A tryptophan, set on a helix among nonpolar and charged neighbours, was the landmark of this site on the target, a core-binding (CB) domain-containing protein from Actinomycetes. The binder was a nanobody. All structures and outcomes here came from computation, not measurement.

Target sequence: MTYLATILQSFFTDYVHTQRSLSANTIASYRDTWRIFIKHLTTLNRVCADELRLDHLDRATVTGFLAYLRDVRANTAATRNHRLTAIRSLLAYALPDHPEYAETIRQILSIRPSKTATPTLAYLSEEGTDAGLGDI

Starting nanobody: EVQLVESGGGLVQAGESLRLSCAASGSLSGILEMGWYRQPPGKQREGVAAITGSGGTKYAESVKGRFAISKANAKNTVYLQMNSLRPEDTAVYYCKVKDVFDIYWGQGTQVTVSS

Folding the sequences together gives this model.
């Protein structure tokens, strides 16, 4: 029985700091994502955080979380993609020590990122404006 | 940041009771365990009682049958009911909260049991 908290503690105390050299901002963002996702998992499965196991995660659960982020938390596609990366990073870390979950992890890793919009620059006119900046 | 607020310590006579409380607030990710440790005068800090998020309890042998740990999940609060107090229970009592990411300690509350 593989508890999720054990994997999370190992990931955030050892792996991200010592092996990956992730920035402090990235580590903080990953912790925030997992904080939100743990709350989602405990609600969904009607268990406490100390009872969450790796087998509580599957493709449908992660996909449902991404929909929750879109529909309830109004996260942008870019933010949702970043949060998906945080989940994928932990599962990739966990995979070598938990081969019994390889198929489930592979299915989660197959979730495609949402497309992000490319901004379009508006053509600007500079005629007749104060201080040299155009009116919008 | 997480803040732990302890209360309920004080001076009592042997055989009397006290109830400690510790409320946790702030950016908790998911509480795995809450508990109480104590540091008697001139001694190292020792475990007293712990309760998991799911309600499992454990006690030091020296307090079994006299102390009872409980929690209020909606308030992220842990309680220690201390009955039949003895002079050897005199210590600074510390709240400990273990969440998914970190371990947090309270500032401590003094319990003094006079004979």
């Amino acid at each position: 029985m593989t508890y999720l908290a054990t994997i999370l503690q190992s990931f955030f105390t050892d792996y991200v700091h010592t092996q990956r050299s992730l920035s402090a901002n990235t580590i903080a963002s990953y912790r925030d994502t997992w904080r939100i996702f743990i709350k989602h998992l405990t609600t969904l499965n009607r268990v406490c955080a100390d009872e969450l196991r790796l087998d509580h995660l599957d493709r449908a659960t992660v996909t449902g979380f991404l929909a929750y982020l879109r529909d309830v938390r109004a996260n942008t596609a870019a933010t949702r993609n970043h949060r998906l990366t945080a989940i994928r990073s932990l599962l990739a870390y966990a995979l070598p020590d938990h081969p019994e979950y390889a198929e489930t992890i592979r299915q989660i890793l197959s979730i495609r990122p949402s497309k992000t919009a490319t901004p379009t620059l508006a053509y600007l006119s500079e005629e007749g404006t104060d201080a040299g900046l155009g009116d919008i | 940041e997480v803040q732990l607020v302890e209360s309920g310590g004080g001076l009592v006579q042997a055989g009397e009771s006290l109830r400690l409380s510790c409320a946790a607030s702030g950016s908790l990710s998911g509480i795995l365990e809450m508990g109480w440790y104590r540091q008697p005068p001139g001694k190292q800090r020792e475990g007293v009682a712990a309760i998991t998020g799911s309600g499992g309890t454990k006690y030091a042998e020296s307090v079994k049958g006299r102390f009872a740990i409980s929690k209020a999940n909606a308030k992220n609060t842990v309680y220690l009911q201390m009955n039949s107090l003895r002079p050897e229970d005199t210590a600074v009592y510390y709240c400990k909260v273990k969440d998914v990411f970190d371990i947090y300690w309270g500032q401590g509350t003094q319990v003094t049991v006079s004979s």

Residues were numbered sequentially along each chain, not by an antibody scheme. In the nanobody's CDR1 loop, Ser29 rested against target Arg35, and Leu32 against target Ala5, Ala49 and Asp50. In CDR2, Ser54 hydrogen-bonded to target Asp50 and lay against Glu51. In CDR3, Val100 met target Leu8 and Ile38, Phe101 met target Phe12, Arg31 and that tryptophan, Trp34, and Asp102 formed a salt bridge with target Arg31. Each variant was built on the best design so far, the incumbent, and compared with it.

L32E was predicted to weaken binding greatly. The leucine had packed against target Ala5, Ala49 and Asp50, whereas the glutamate variant could not be placed reliably. A carboxylate probably suited neither the alanine methyl groups nor the like charge of the aspartate.

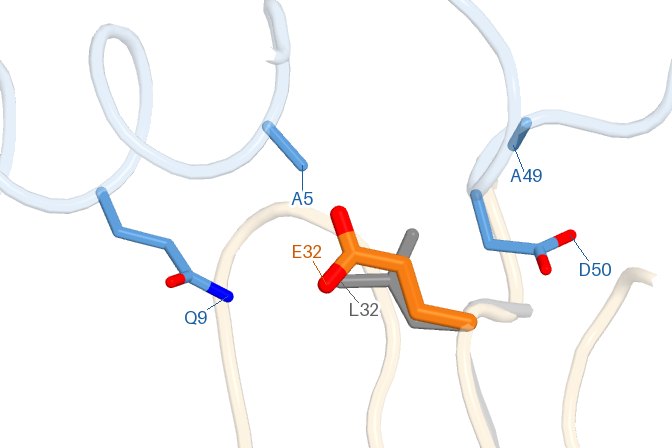
L32E is laid onto the earlier pose, with the old side chain gray, the new one orange, and target Ala5, Gln9, Ala49 and Asp50 blue. In every panel, a dashed line is a polar contact in that particular model; the text follows the consensus of the predictions, so the two can differ.

F101L was favored by the calculation and became the incumbent. Leucine kept the ring's contacts with target Phe12 and Arg31, exchanged Trp34 for Arg35, and added a hydrogen bond from its backbone to Arg31. A smaller, still hydrophobic side chain may have let the loop settle into that bond.

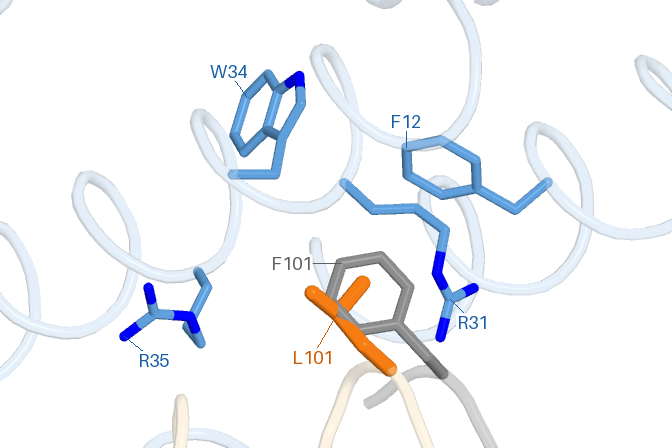
F101L is shown with target Phe12, Arg31, Trp34 and Arg35.

With S27V+L101Y, the modelled interaction got weaker. Val27 packed against target Arg35, which serine had only grazed. Tyr101 kept target Phe12 and Arg31 but lost Arg35, and its hydrogen bond now went to the backbone of Arg31. The return of a ring may have been the cost, although the mutations were not separated.

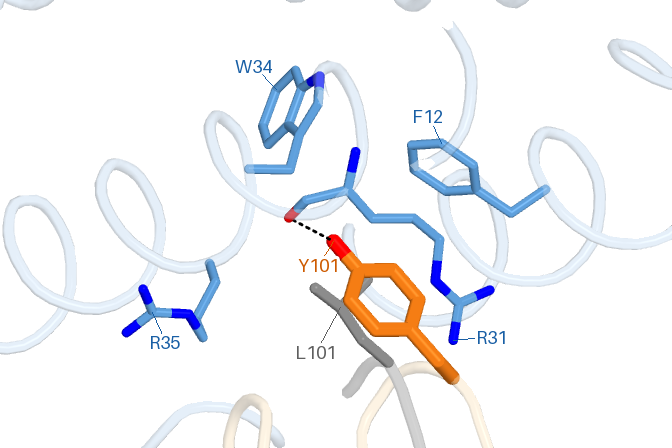
L101Y is shown with target Phe12, Arg31, Trp34 and Arg35.

L32K was expected to reduce affinity sharply. No dependable binding geometry replaced the leucine's fit against target Ala5, Ala49 and Asp50. Lysine might have paired with the aspartate, but the poor showing of both charges suggested that this patch needed nonpolar packing.

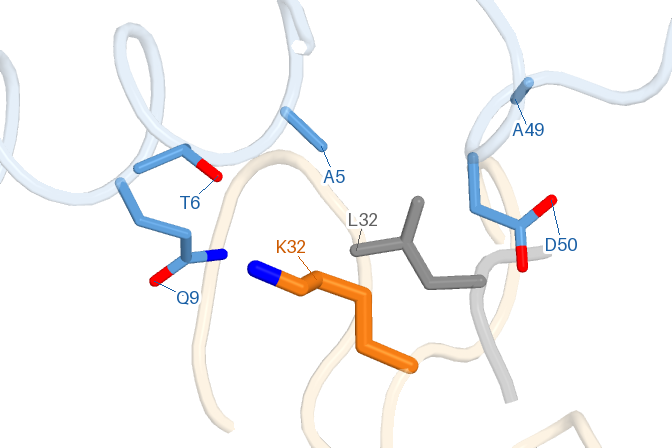
L32K appears beside target Ala5, Thr6, Gln9, Ala49 and Asp50.

G53M+V100P was strongly disfavored by the calculation, and its placement was uncertain. Gly53 had skimmed target Cys48 and Asp50, while Val100 had sat against target Leu8 and Ile38. Methionine added bulk, and proline restricted the backbone and removed its amide hydrogen, so either could have distorted a loop.

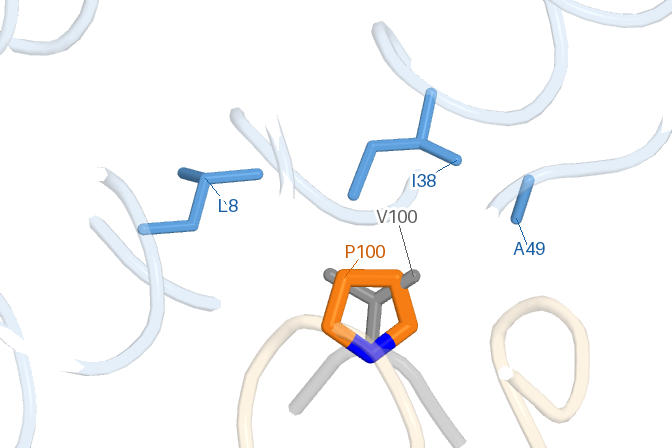
V100P is shown near target Leu8, Ile38 and Ala49.

G53S was predicted to weaken binding. Serine packed against target Cys48, where glycine had only brushed Cys48 and Asp50, so closer contact brought no benefit. Glycine can adopt backbone angles that strain other residues, and this turn may have relied on that freedom.

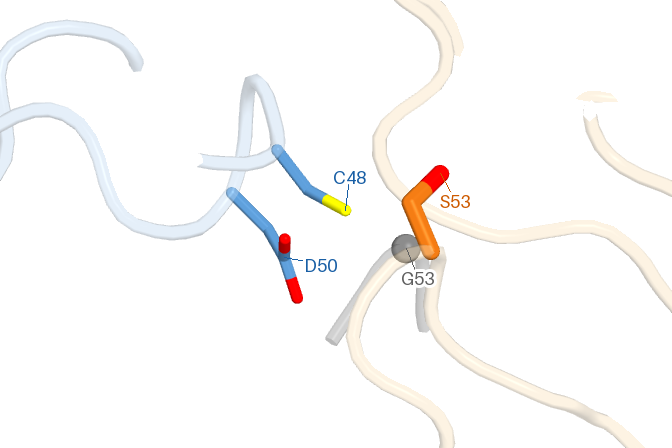
G53S appears beside target Cys48 and Asp50.

L32M+V100H made the modelled interaction much weaker, leaving no trustworthy arrangement of the complex. Two nonpolar contacts were altered together, Leu32 on target Ala5 and Ala49 and Val100 on target Leu8 and Ile38. Methionine's flexibility or histidine's larger, polar ring could have been responsible.

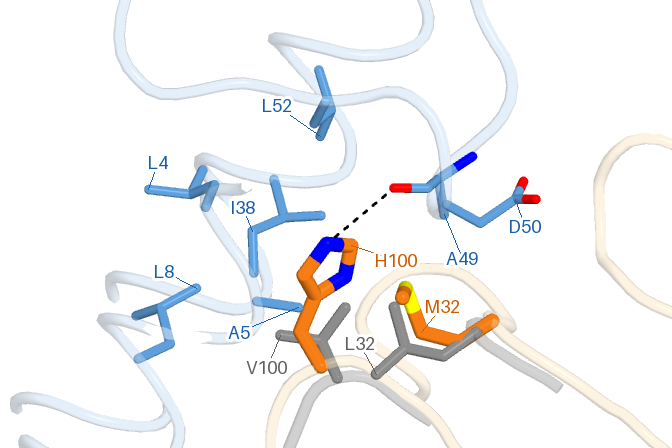
L32M+V100H is shown among target residues including Ala5, Leu8, Ile38, Ala49 and Asp50.

S29K+I31K was disfavored by the calculation. Binder position 29 moved from target Arg35 to Cys48, while binder Lys31, like the isoleucine before it, made only glancing contact. Val100 and Leu101 gained packing, but Leu32 lost target Ala49 and Ser54 lost its hydrogen bonds to target Asp50. Those losses plausibly outweighed the gains.

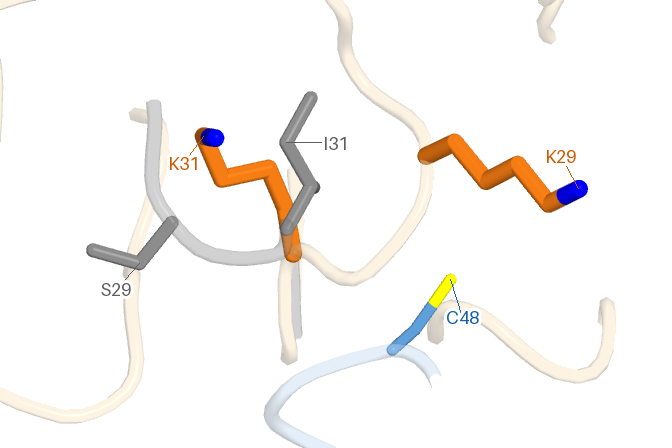
S29K+I31K is shown near target Cys48, with the old binder laid onto the new pose.

D102E was expected to reduce affinity. Aspartate had formed a salt bridge with target Arg31, which glutamate hardly contacted. Since the charge was unchanged, the extra methylene probably carried the carboxylate out of position.

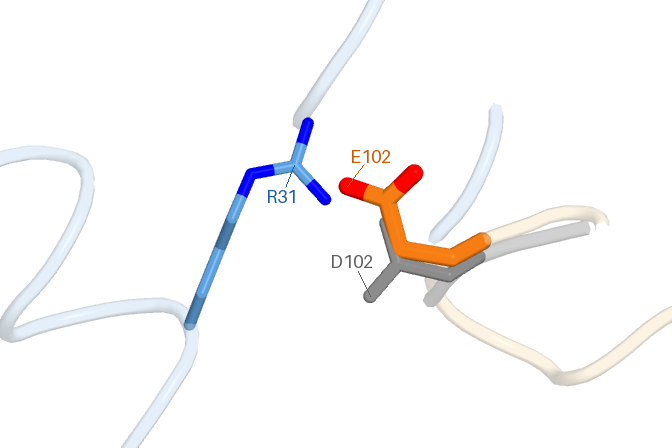
D102E appears beside target Arg31.

For S54R+L101V, the calculation predicted much weaker binding. Arg54 replaced serine's hydrogen bonds to target Asp50 with a salt bridge and lost the packing against Glu51. Val101 kept target Phe12 and the backbone bond to Arg31, but packed against Trp34 instead of Arg31 and Arg35. Binder Leu32 also left target Ala49 as new contacts formed at Gln9, suggesting a shifted interface that could not be assigned to either mutation alone.

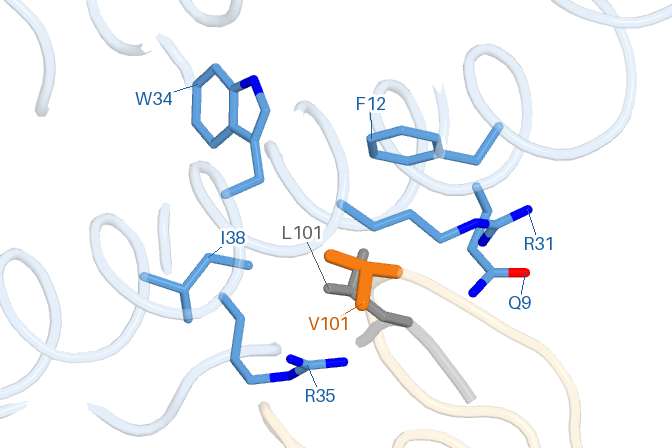
L101V is shown with target Gln9, Phe12, Arg31, Trp34, Arg35 and Ile38.

L28A+G30F was heavily disfavored by the calculation and yielded no reliable pose. Leu28 had only grazed target Lys39, and Gly30 target Ile38 and Ala49. Such light contacts explained little, though a ring in place of glycine might have crowded the interface or reshaped CDR1.

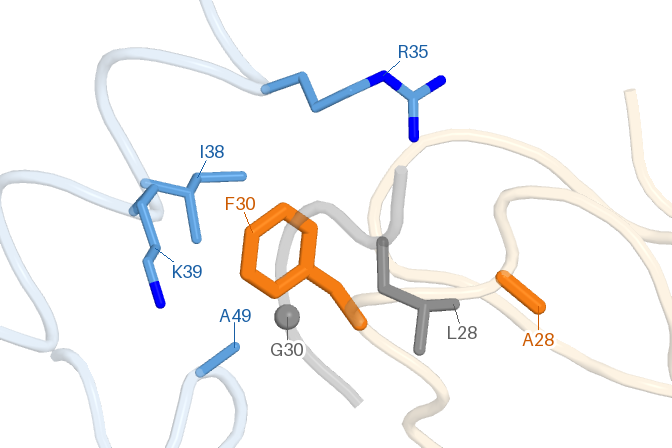
L28A+G30F appears with target Arg35, Ile38, Lys39 and Ala49.

S54Y was predicted to weaken binding substantially. Serine had bonded to target Asp50 through both backbone and side chain, whereas tyrosine merely brushed Asp50 and Glu51. CDR3 gained contacts with target Gln9, but CDR1 lost packing on target Arg35 and Ala49. Tyrosine retained a hydroxyl, but apparently on too large a frame to stand in for serine.

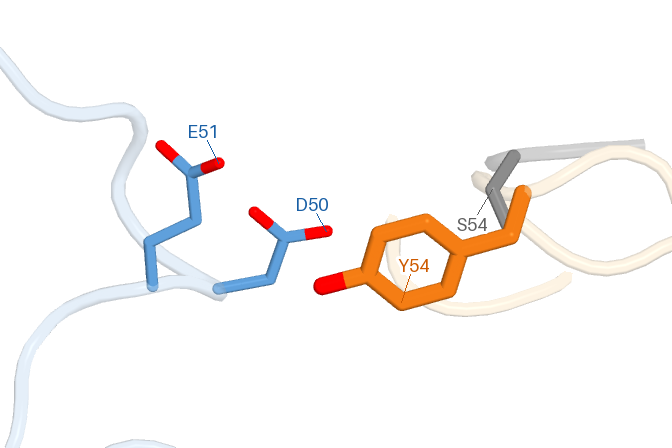
S54Y is shown by target Asp50 and Glu51, with the old binder laid onto the new pose.

G56N+D99E was expected to enhance affinity, and both mutations joined F101L in the incumbent. Binder position 56 had no persistent target contact before or after, while Glu99 just reached target Gln9, where aspartate had lacked a steady partner. The backbone of Val100 gained a hydrogen bond to target Gln9, and Leu101 lost its packing on target Arg35. A small adjustment of CDR3 may have helped, but neither mutation could be credited alone.

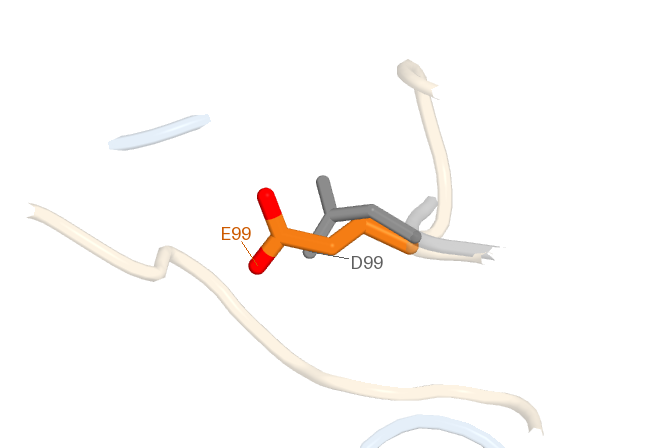
D99E is shown with no target residue close enough to be drawn.

With T52I+S54I, the modelled interaction got far weaker, and the nanobody could not be positioned with confidence. Thr52 had lightly touched target Asp50, and Ser54 had hydrogen-bonded to it. The isoleucines removed both hydroxyls, probably leaving that carboxylate facing a greasy surface.

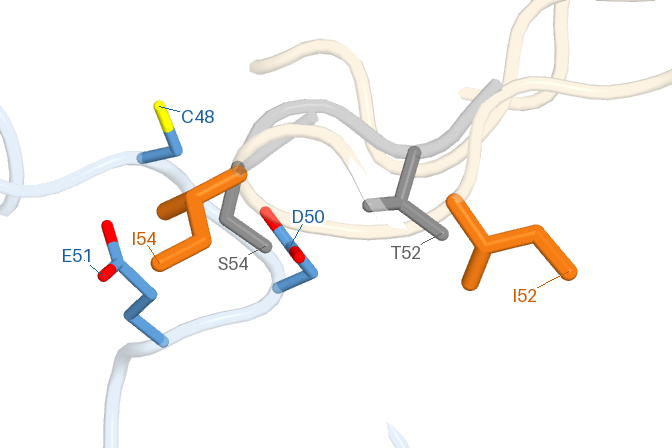
T52I+S54I is laid onto the earlier pose beside target Cys48, Asp50 and Glu51.

L28I+L32I was expected to reduce affinity markedly. Yet Ile28 still skimmed target Lys39, and Ile32 still met target Ala5, Ala49 and Asp50. Elsewhere, Ser54 gained target Cys48, and Leu101 traded target Trp34 for Arg35. These contacts did not explain so large a loss, although branching nearer the backbone may have strained CDR1.

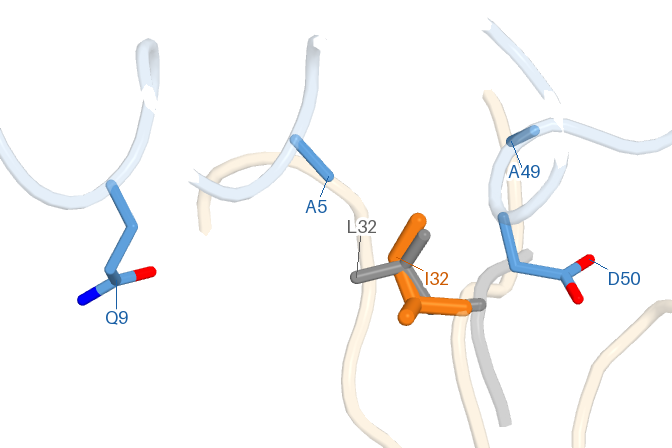
L32I appears with target Ala5, Gln9, Ala49 and Asp50.

G53Y+E99T was strongly disfavored by the calculation, with no convincing placement on the target. Gly53 had been in slight contact with target Cys48 and Asp50, and Glu99 with target Gln9. Since even serine had been disfavored at position 53, tyrosine was a reasonable suspect, though threonine could have contributed.

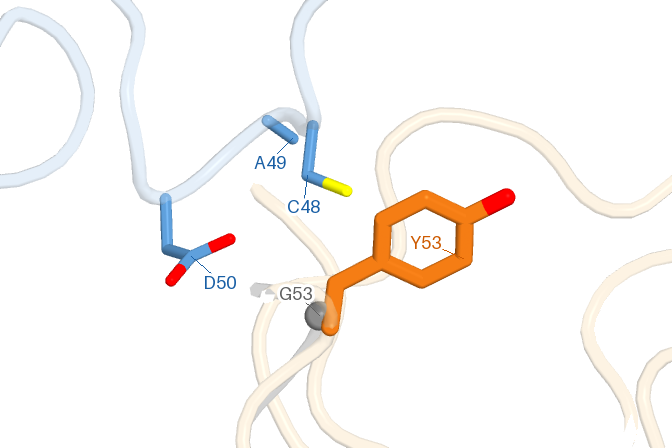
G53Y is laid onto the earlier pose near target Cys48, Ala49 and Asp50.

G53R was predicted to weaken binding severely. Arginine packed against target Asp50 and formed a salt bridge where glycine had scarcely touched. However, binder Ser54 lost its backbone bond to that aspartate, and Ser29 and Leu32 left target Arg35 and Ala49 for Ile38 and Gln9. The new charge pair seemed to come at the expense of the surrounding fit.

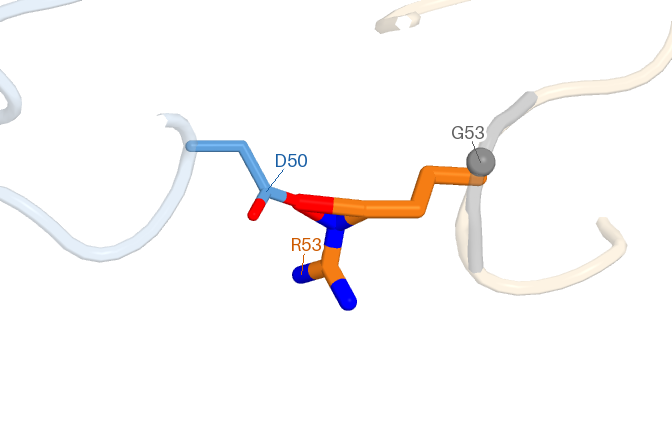
G53R is shown by target Asp50, with the old binder laid onto the new pose.

L101F made the modelled interaction much weaker. Phenylalanine kept leucine's packing on target Phe12, Arg31, Trp34 and Ile38 and added Arg35, with which binder Glu99 also formed a salt bridge. But the backbone hydrogen bond to target Arg31 disappeared, and Val100 lost target Ala5. As with F101L, loop geometry appeared to matter more than the breadth of contact.

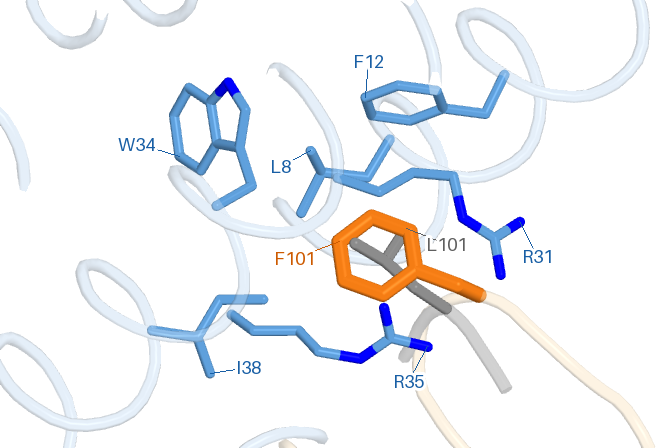
L101F appears among target Leu8, Phe12, Arg31, Trp34, Arg35 and Ile38.

The best design overall carried G56N+D99E+F101L. It was predicted to bind far more strongly than the starting nanobody, and its interface was modelled with confidence.

Final nanobody: EVQLVESGGGLVQAGESLRLSCAASGSLSGILEMGWYRQPPGKQREGVAAITGSGNTKYAESVKGRFAISKANAKNTVYLQMNSLRPEDTAVYYCKVKEVLDIYWGQGTQVTVSS

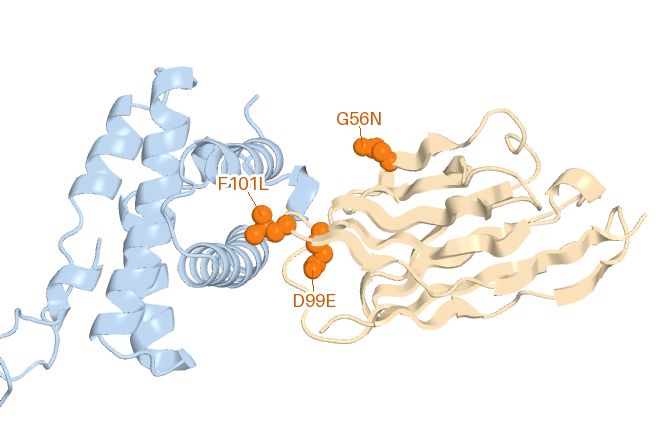
The whole final complex is shown with the target pale blue, the binder pale orange and the side chains of G56N+D99E+F101L as orange spheres.

Against this target, the predictions favored medium-sized aliphatic side chains on the helical surface, flanked by short polar ones. Binder Leu32 covered target Ala5, Ala49 and Asp50. Val100 met target Ala5, Leu8 and Ile38 while its backbone bonded to Gln9, and Leu101 met target Phe12, Arg31, Trp34 and Ile38 while its backbone bonded to Arg31. Around them, the preferred residues were a small hydrogen-bonding Ser54 for target Asp50, a short acidic Asp102 for salt bridges with target Arg31 and Arg35, and glycine at binder position 53. Ser29 remained against target Arg35, and Asn56 and Glu99 were supported only as a pair.

In the binder, the predictions argued against either charge at position 32, an aromatic ring at 101, a side chain at 53, bulk at 54 and a longer acid at 102. Replacements for Val100, and even conservative ones for Leu32, also fared poorly, though these were tried only alongside other mutations. Added packing or a new salt bridge was disfavored whenever it came with the loss of the binder's backbone hydrogen bond to target Asp50 or Arg31.